Scientist: The target is 2-amino-4-hydroxy-6-hydroxymethyldihydropteridine diphosphokinase from Chloroflexota: MARAFIALGSNIAPERALPEAVRRLAKVCRVLAVSPVYETAPVGKTDQPNFLNAAALIETDLPAADLKAQLQVIERELDRVRTTDKNAPRTIDLDIALYDEAVFDLGARHIPDPDLLRYSHIAAPLADLAPDLRHPETGQTLAEIARSLPDVGLRVREDVKLGYESRK

The starting design is a 69-residue minibinder: SERERILARVRELEEQLYRLTGMDSPEAVRALFKEIPPGPGTILEGDGDPEEKEAVAAEMRELYRKLRQ

Where does it sit?

Colleague: Along the target's R30–V34 strand and the neighbouring surface around R3, L57, D128 and L129. A binder loop pairs its backbone with that strand through I43 and E45, while the second helix presents E35 and I36 to target R3. The structures are models, and every effect on binding is a prediction from evaluating them. Each round modifies the incumbent, the best design so far, and only an improvement replaces it.

Scientist: The first round is E35I/G39S/L44R/D47E. What do those residues touch?

Colleague: E35 forms a salt bridge with target R3, and G39 a backbone hydrogen bond with target D128. L44 and D47 only graze the target. The predicted effect is strongly negative, with no reliable binding arrangement. Isoleucine cannot keep the salt bridge, and serine may restrict the loop, but neither is tested alone.

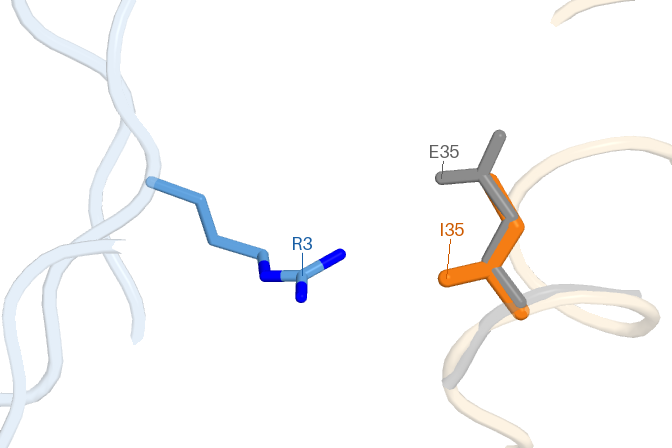
E35I beside target R3, with the variant laid onto the earlier pose; old side chains are gray, new ones orange and target residues blue. Here and below, any dashes link polar atoms that lie close in one sampled model; some don't hold up in repeat predictions, and the text doesn't count them.

Scientist: What about I36Y/T42V/E45V?

Colleague: I36 rests on target R3 and L57, and T42 on D128 and L129. E45 lies against target L32 and forms a salt bridge with R30. Here the predicted effect is negative. Y36 reaches further, to target F5, A130 and L133, and V42 keeps threonine's partners. V45 retains the backbone bond to target L32 and adds V31 and A33, but gives up the salt bridge. These contacts do not clearly explain the decline.

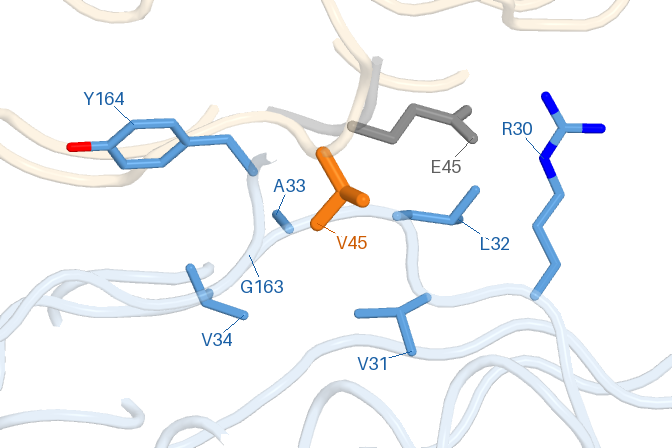
E45V beside the target's R30–V34 strand, G163 and Y164.

Scientist: And D24Y/P37N/P38M?

Colleague: D24 has a salt bridge with target R30, and both prolines brush the target around P131. The predicted effect is large and negative. N37 hydrogen-bonds to target D132 and M38 meets A33, but Y24 loses the bridge, and binder E35 and I36 both leave target R3. Removing the rigid prolines may let the helix shift.

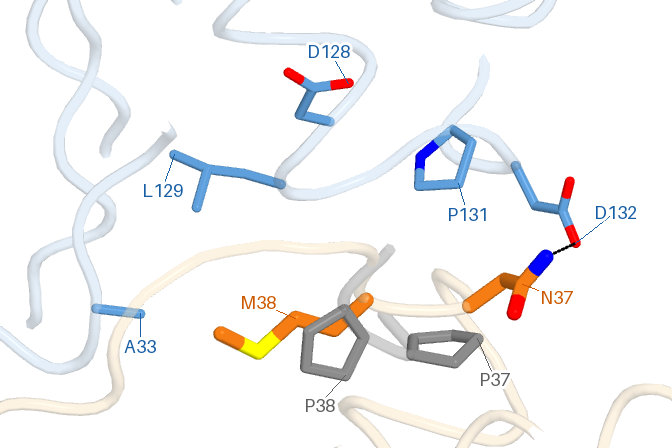
P37N/P38M with target A33, D128, L129, P131 and D132.

Scientist: How does E35D/I36E/D47Q fare?

Colleague: It alters both residues facing target R3, plus D47, which skims S166. The predicted effect is sharply negative, and the binder's placement becomes uncertain. A charge at binder position 36, beside target L57, is probably costly to bury.

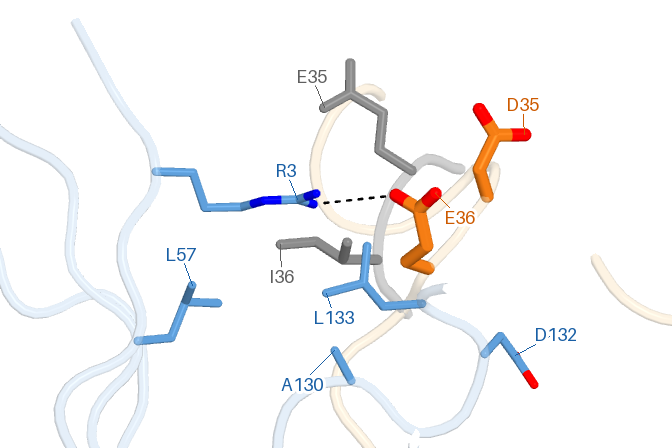
I36E/E35D with target R3, L57, A130, D132 and L133.

Scientist: Next is G22D/K34S/T42V/E45V.

Colleague: G22 hardly reaches target R30, and K34 has no lasting partner. T42 and E45 still sit on target D128/L129 and R30/L32, respectively. The predicted effect is strongly positive, making this the incumbent. D22 hydrogen-bonds to target S166 and the R167 backbone, lies against K168, and bonds to R30 through its own backbone. V45 covers target V31 and L32, V42 keeps its position's partners, and S34 stays clear. Binder D24 now lies near the like-charged target E59.

Scientist: Those valines also appear in the second round. What differs?

Colleague: Their companions. Aspartate is a short hydrogen-bond acceptor that plausibly anchors the target's C-terminal loop, but K34S arrives with it and I36Y is absent, so the credit cannot be assigned.

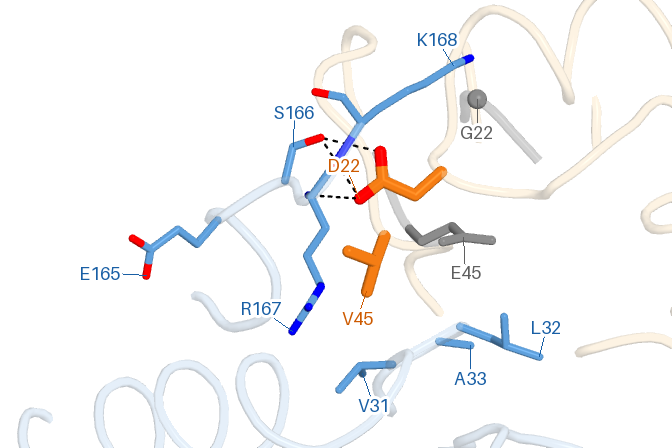
E45V/G22D with target V31–A33 and E165–K168.

Scientist: What does R19L/I36T/L44A/D47G do?

Colleague: I36 now sits against target R3 and L133. R19 has no stable contact, and L44 and D47 are peripheral. A large negative effect is predicted, without a dependable pose. Threonine offers less nonpolar surface at position 36, and alanine may support the binder's loop less well than leucine.

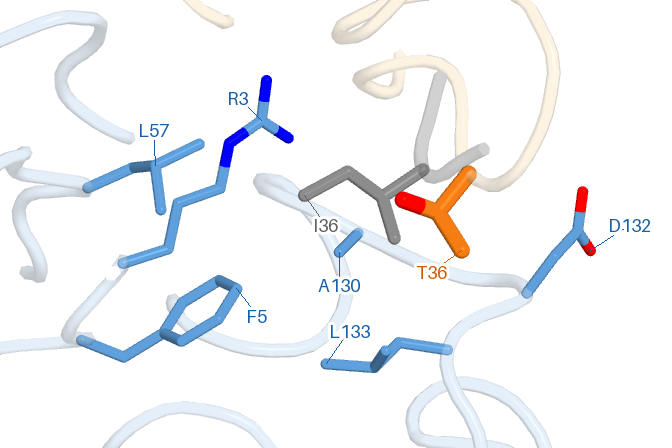
I36T among target R3, F5, L57, A130, D132 and L133.

Scientist: And R19L/D24Q/P37N/L44R?

Colleague: Of these, only D24 has a firm partner, target R30. The predicted effect is markedly negative. Q24 still touches R30 but cannot form a salt bridge, R44 settles on target V34, and L19 and N37 add little. The unchanged binder D22 loses its hydrogen bonds to target S166 and R167, suggesting that the disturbance spreads.

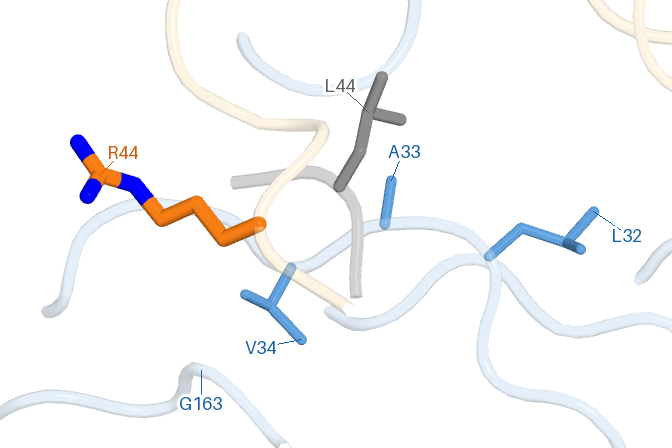
L44R beside target L32, A33, V34 and G163.

Scientist: Then D22N/I36V/L44V/G46S?

Colleague: D22 holds the target's S166–K168 loop and I36 meets R3 and L133, while L44 and G46 make glancing contact. The predicted effect is heavily negative, and no trustworthy pose emerges. The substitutions look conservative, but losing a charge, trimming hydrophobic side chains and stiffening a loop may add up.

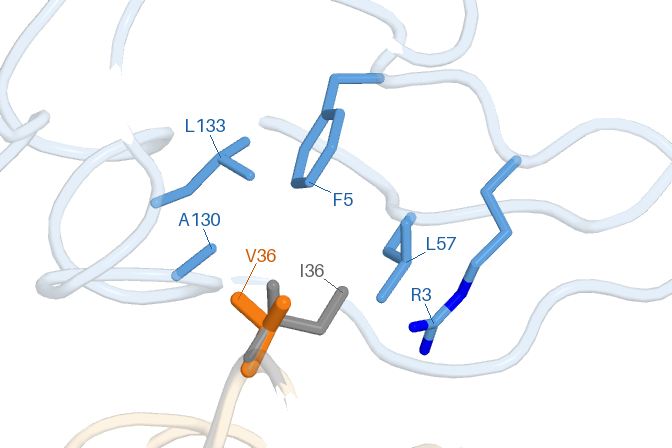
I36V with target R3, F5, L57, A130 and L133.

Scientist: What happens with M23Y/D24W/P38W?

Colleague: M23 brushes target L32, D24 pairs with R30, and P38 skims D128, L129 and P131. The prediction is a large negative effect, with the docking unresolved. The rings may crowd the interface, and tryptophan cannot replace the salt bridge.

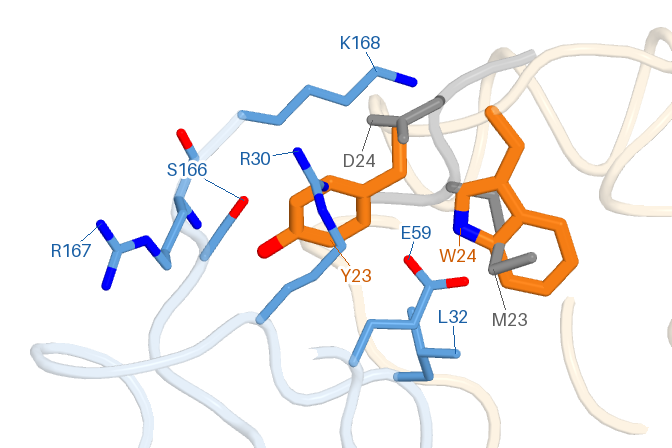
M23Y/D24W near target R30, L32, E59 and S166–K168, with the variant laid onto the earlier pose.

Scientist: How about D24E/V45R/D47N?

Colleague: D24 lies between target R30 and E59, V45 covers V31 and L32, and D47 is at the edge of Y164 and S166. The predicted effect is negative. E24 keeps the salt bridge, while R45 gains one with target E165 and bonds to the L162 backbone, though it stops packing against L32. N47 hydrogen-bonds to target S166 as binder D22 lets go of it. The new polar contacts may simply displace useful ones.

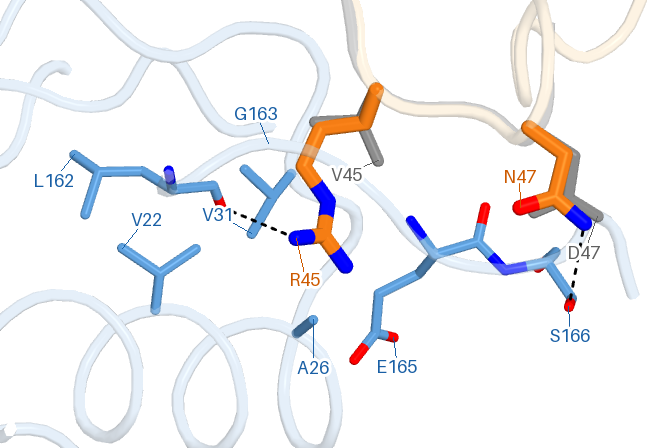
V45R/D47N with target residues including V31, L162, E165 and S166.

Scientist: And R19G/D24F/L44E?

Colleague: R19 is free of the target, D24 pairs with target R30, and L44 grazes target L32 and A33. This gives a strongly negative predicted effect and no settled placement. Besides the loss of the acid at 24, glycine could weaken the binder's first helix, and glutamate puts charge beside a nonpolar strand.

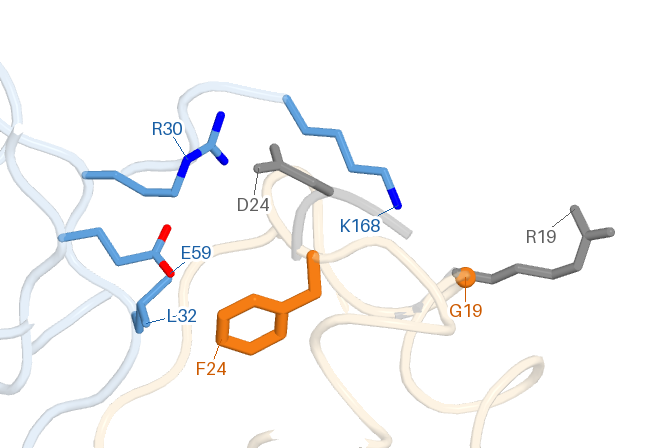
D24F/R19G near target R30, L32, E59 and K168, with the variant laid onto the earlier pose.

Scientist: What of E35D/I36Y/P37G?

Colleague: E35 bridges to target R3, I36 contacts R3 and L133, and P37 lightly touches L129–D132. The predicted effect is positive, and this becomes the incumbent. Y36 spreads over target R3, F5, L57, A130 and L133, and its backbone bonds to that of D132. D35 gives up the salt bridge, and G37 makes only faint contact.

Scientist: Why would tyrosine suit this variant and not the second round's?

Colleague: The ring reaches the same largely hydrophobic patch in both, but the backbone bond appears only here. Glycine next door may give it room to form, although the rest of the binder differs too.

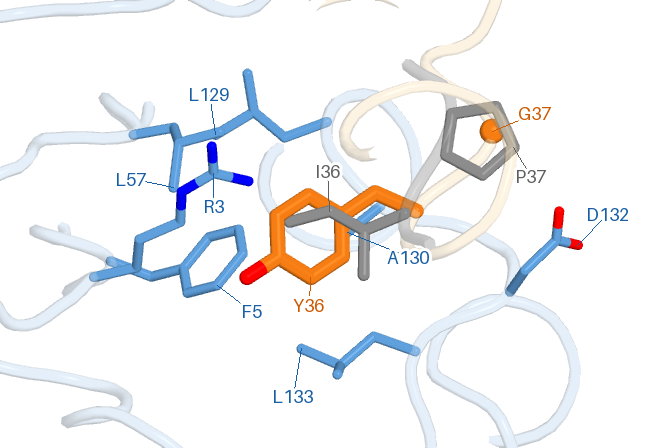
I36Y/P37G with target R3, F5, L57, L129, A130, D132 and L133.

Scientist: Now L32V/D35F/L44R/D47K.

Colleague: Binder L32, D35 and L44 touch the target only lightly, while D47 now hydrogen-bonds to target S166. The predicted effect is very negative, leaving no credible pose. Lysine cannot accept a hydrogen bond as aspartate does, and the leucines may help shape the binder, but the cause is unresolved.

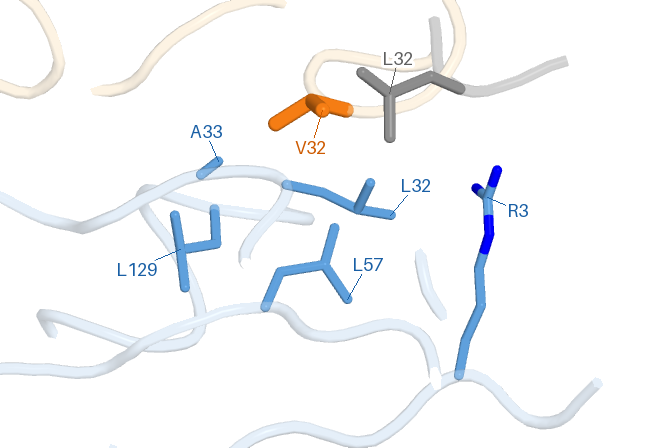
Binder L32V near target R3, L32, A33, L57 and L129.

Scientist: And Y36R/D47S/K53E?

Colleague: Y36 fills the patch around target F5 and L57, D47 bonds to S166, and K53 just reaches Y164. The predicted effect is negative by a wide margin. R36 leaves the patch for a salt bridge with target D132, close to the like-charged R147. S47 and E53 find no steady partners, and binder D22 releases target R167. An exposed ion pair is probably a poor trade for a buried ring.

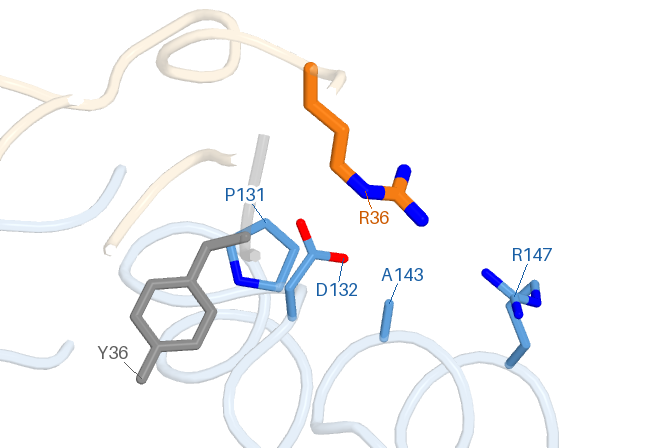
Y36R with target P131, D132, A143 and R147, with the old binder laid onto the new pose.

Scientist: What about P38K/P40F/G41A/V42L?

Colleague: V42 rests on target D128 and L129, and the others skim the surface. A large negative effect is predicted, with no convincing docked structure. Prolines and glycine probably set the turn that brings the binder's backbone alongside the target strand.

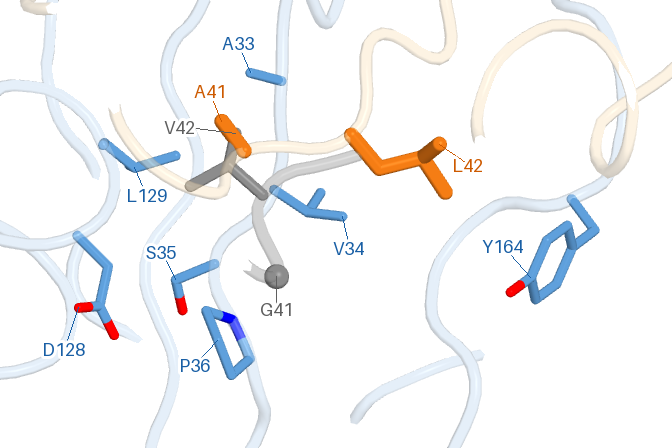
V42L/G41A with target A33–P36, D128, L129 and Y164.

Scientist: How does L32M/L44M/R68N turn out?

Colleague: Both binder leucines are marginal contacts, and R68 forms a salt bridge with target D132. The predicted effect is strongly negative. M32 gains target L57 and M44 remains marginal, but N68 has no partner and binder D22 stops packing against target R167. The lost bridge may contribute, though the contacts hardly explain so large a drop.

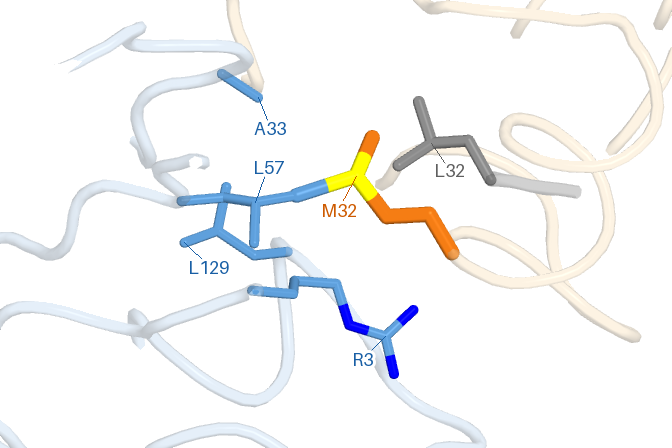
Binder L32M with target R3, A33, L57 and L129.

Scientist: And D22L/G37R/L44P?

Colleague: D22 hydrogen-bonds to target R30, S166 and R167. G37 brushes target P131 and D132, and L44 the strand. The predicted effect is severely negative. L22 keeps its packing and the backbone bond to R30, but loses the other hydrogen bonds. P44 stays peripheral. R37 pairs with target D132, while binder Y36 loses its backbone bond there and its contact with L133. That fits a need for flexibility at 37, without isolating it.

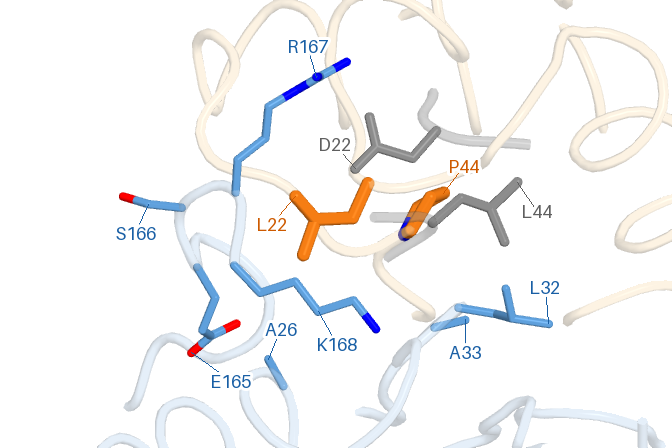
D22L/L44P with target A26, L32, A33 and E165–K168.

Scientist: Which design is best overall?

Colleague: The one from round twelve, carrying G22D/K34S/E35D/I36Y/P37G/T42V/E45V. It is predicted to be far better than the start, with a confidently modelled interface: SERERILARVRELEEQLYRLTDMDSPEAVRALFSDYGPGPGVILVGDGDPEEKEAVAAEMRELYRKLRQ

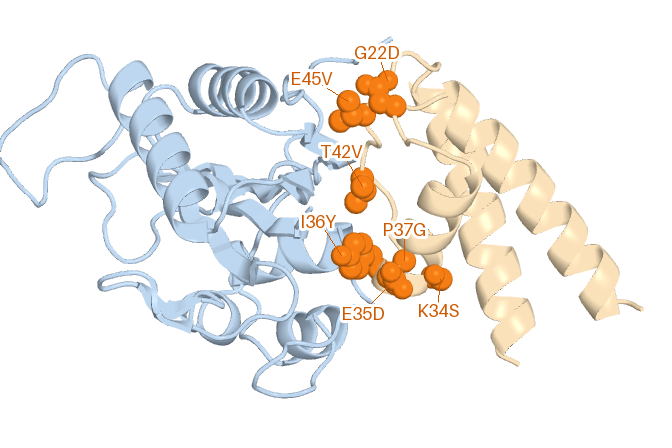
The final complex, with the target pale blue, the binder pale orange and side chains that differ from the start as orange spheres.

Scientist: So what does this target want?

Colleague: The predictions favor a loop whose backbone pairs with target D128, V34 and L32 through binder G39, I43 and V45, with compact nonpolar side chains at 42 and 45. They favor tyrosine at binder 36, beside glycine, covering the patch of target R3, F5, L57, A130 and L133. Around the edges, they favor aspartates at binder 22 and 47 for the target's S166 loop, aspartate at 24 for target R30, and arginine at 68 for target D132.

They disfavor charged or smaller residues at binder 36, aromatics at 24, and rebuilding the proline- and glycine-rich turn from 38 to 41. Every variant replacing binder L44 also fares much worse, despite its light contact. All these substitutions come in groups, so each preference is an inference, but extra salt bridges repeatedly fail to compensate for lost packing and hydrogen bonds.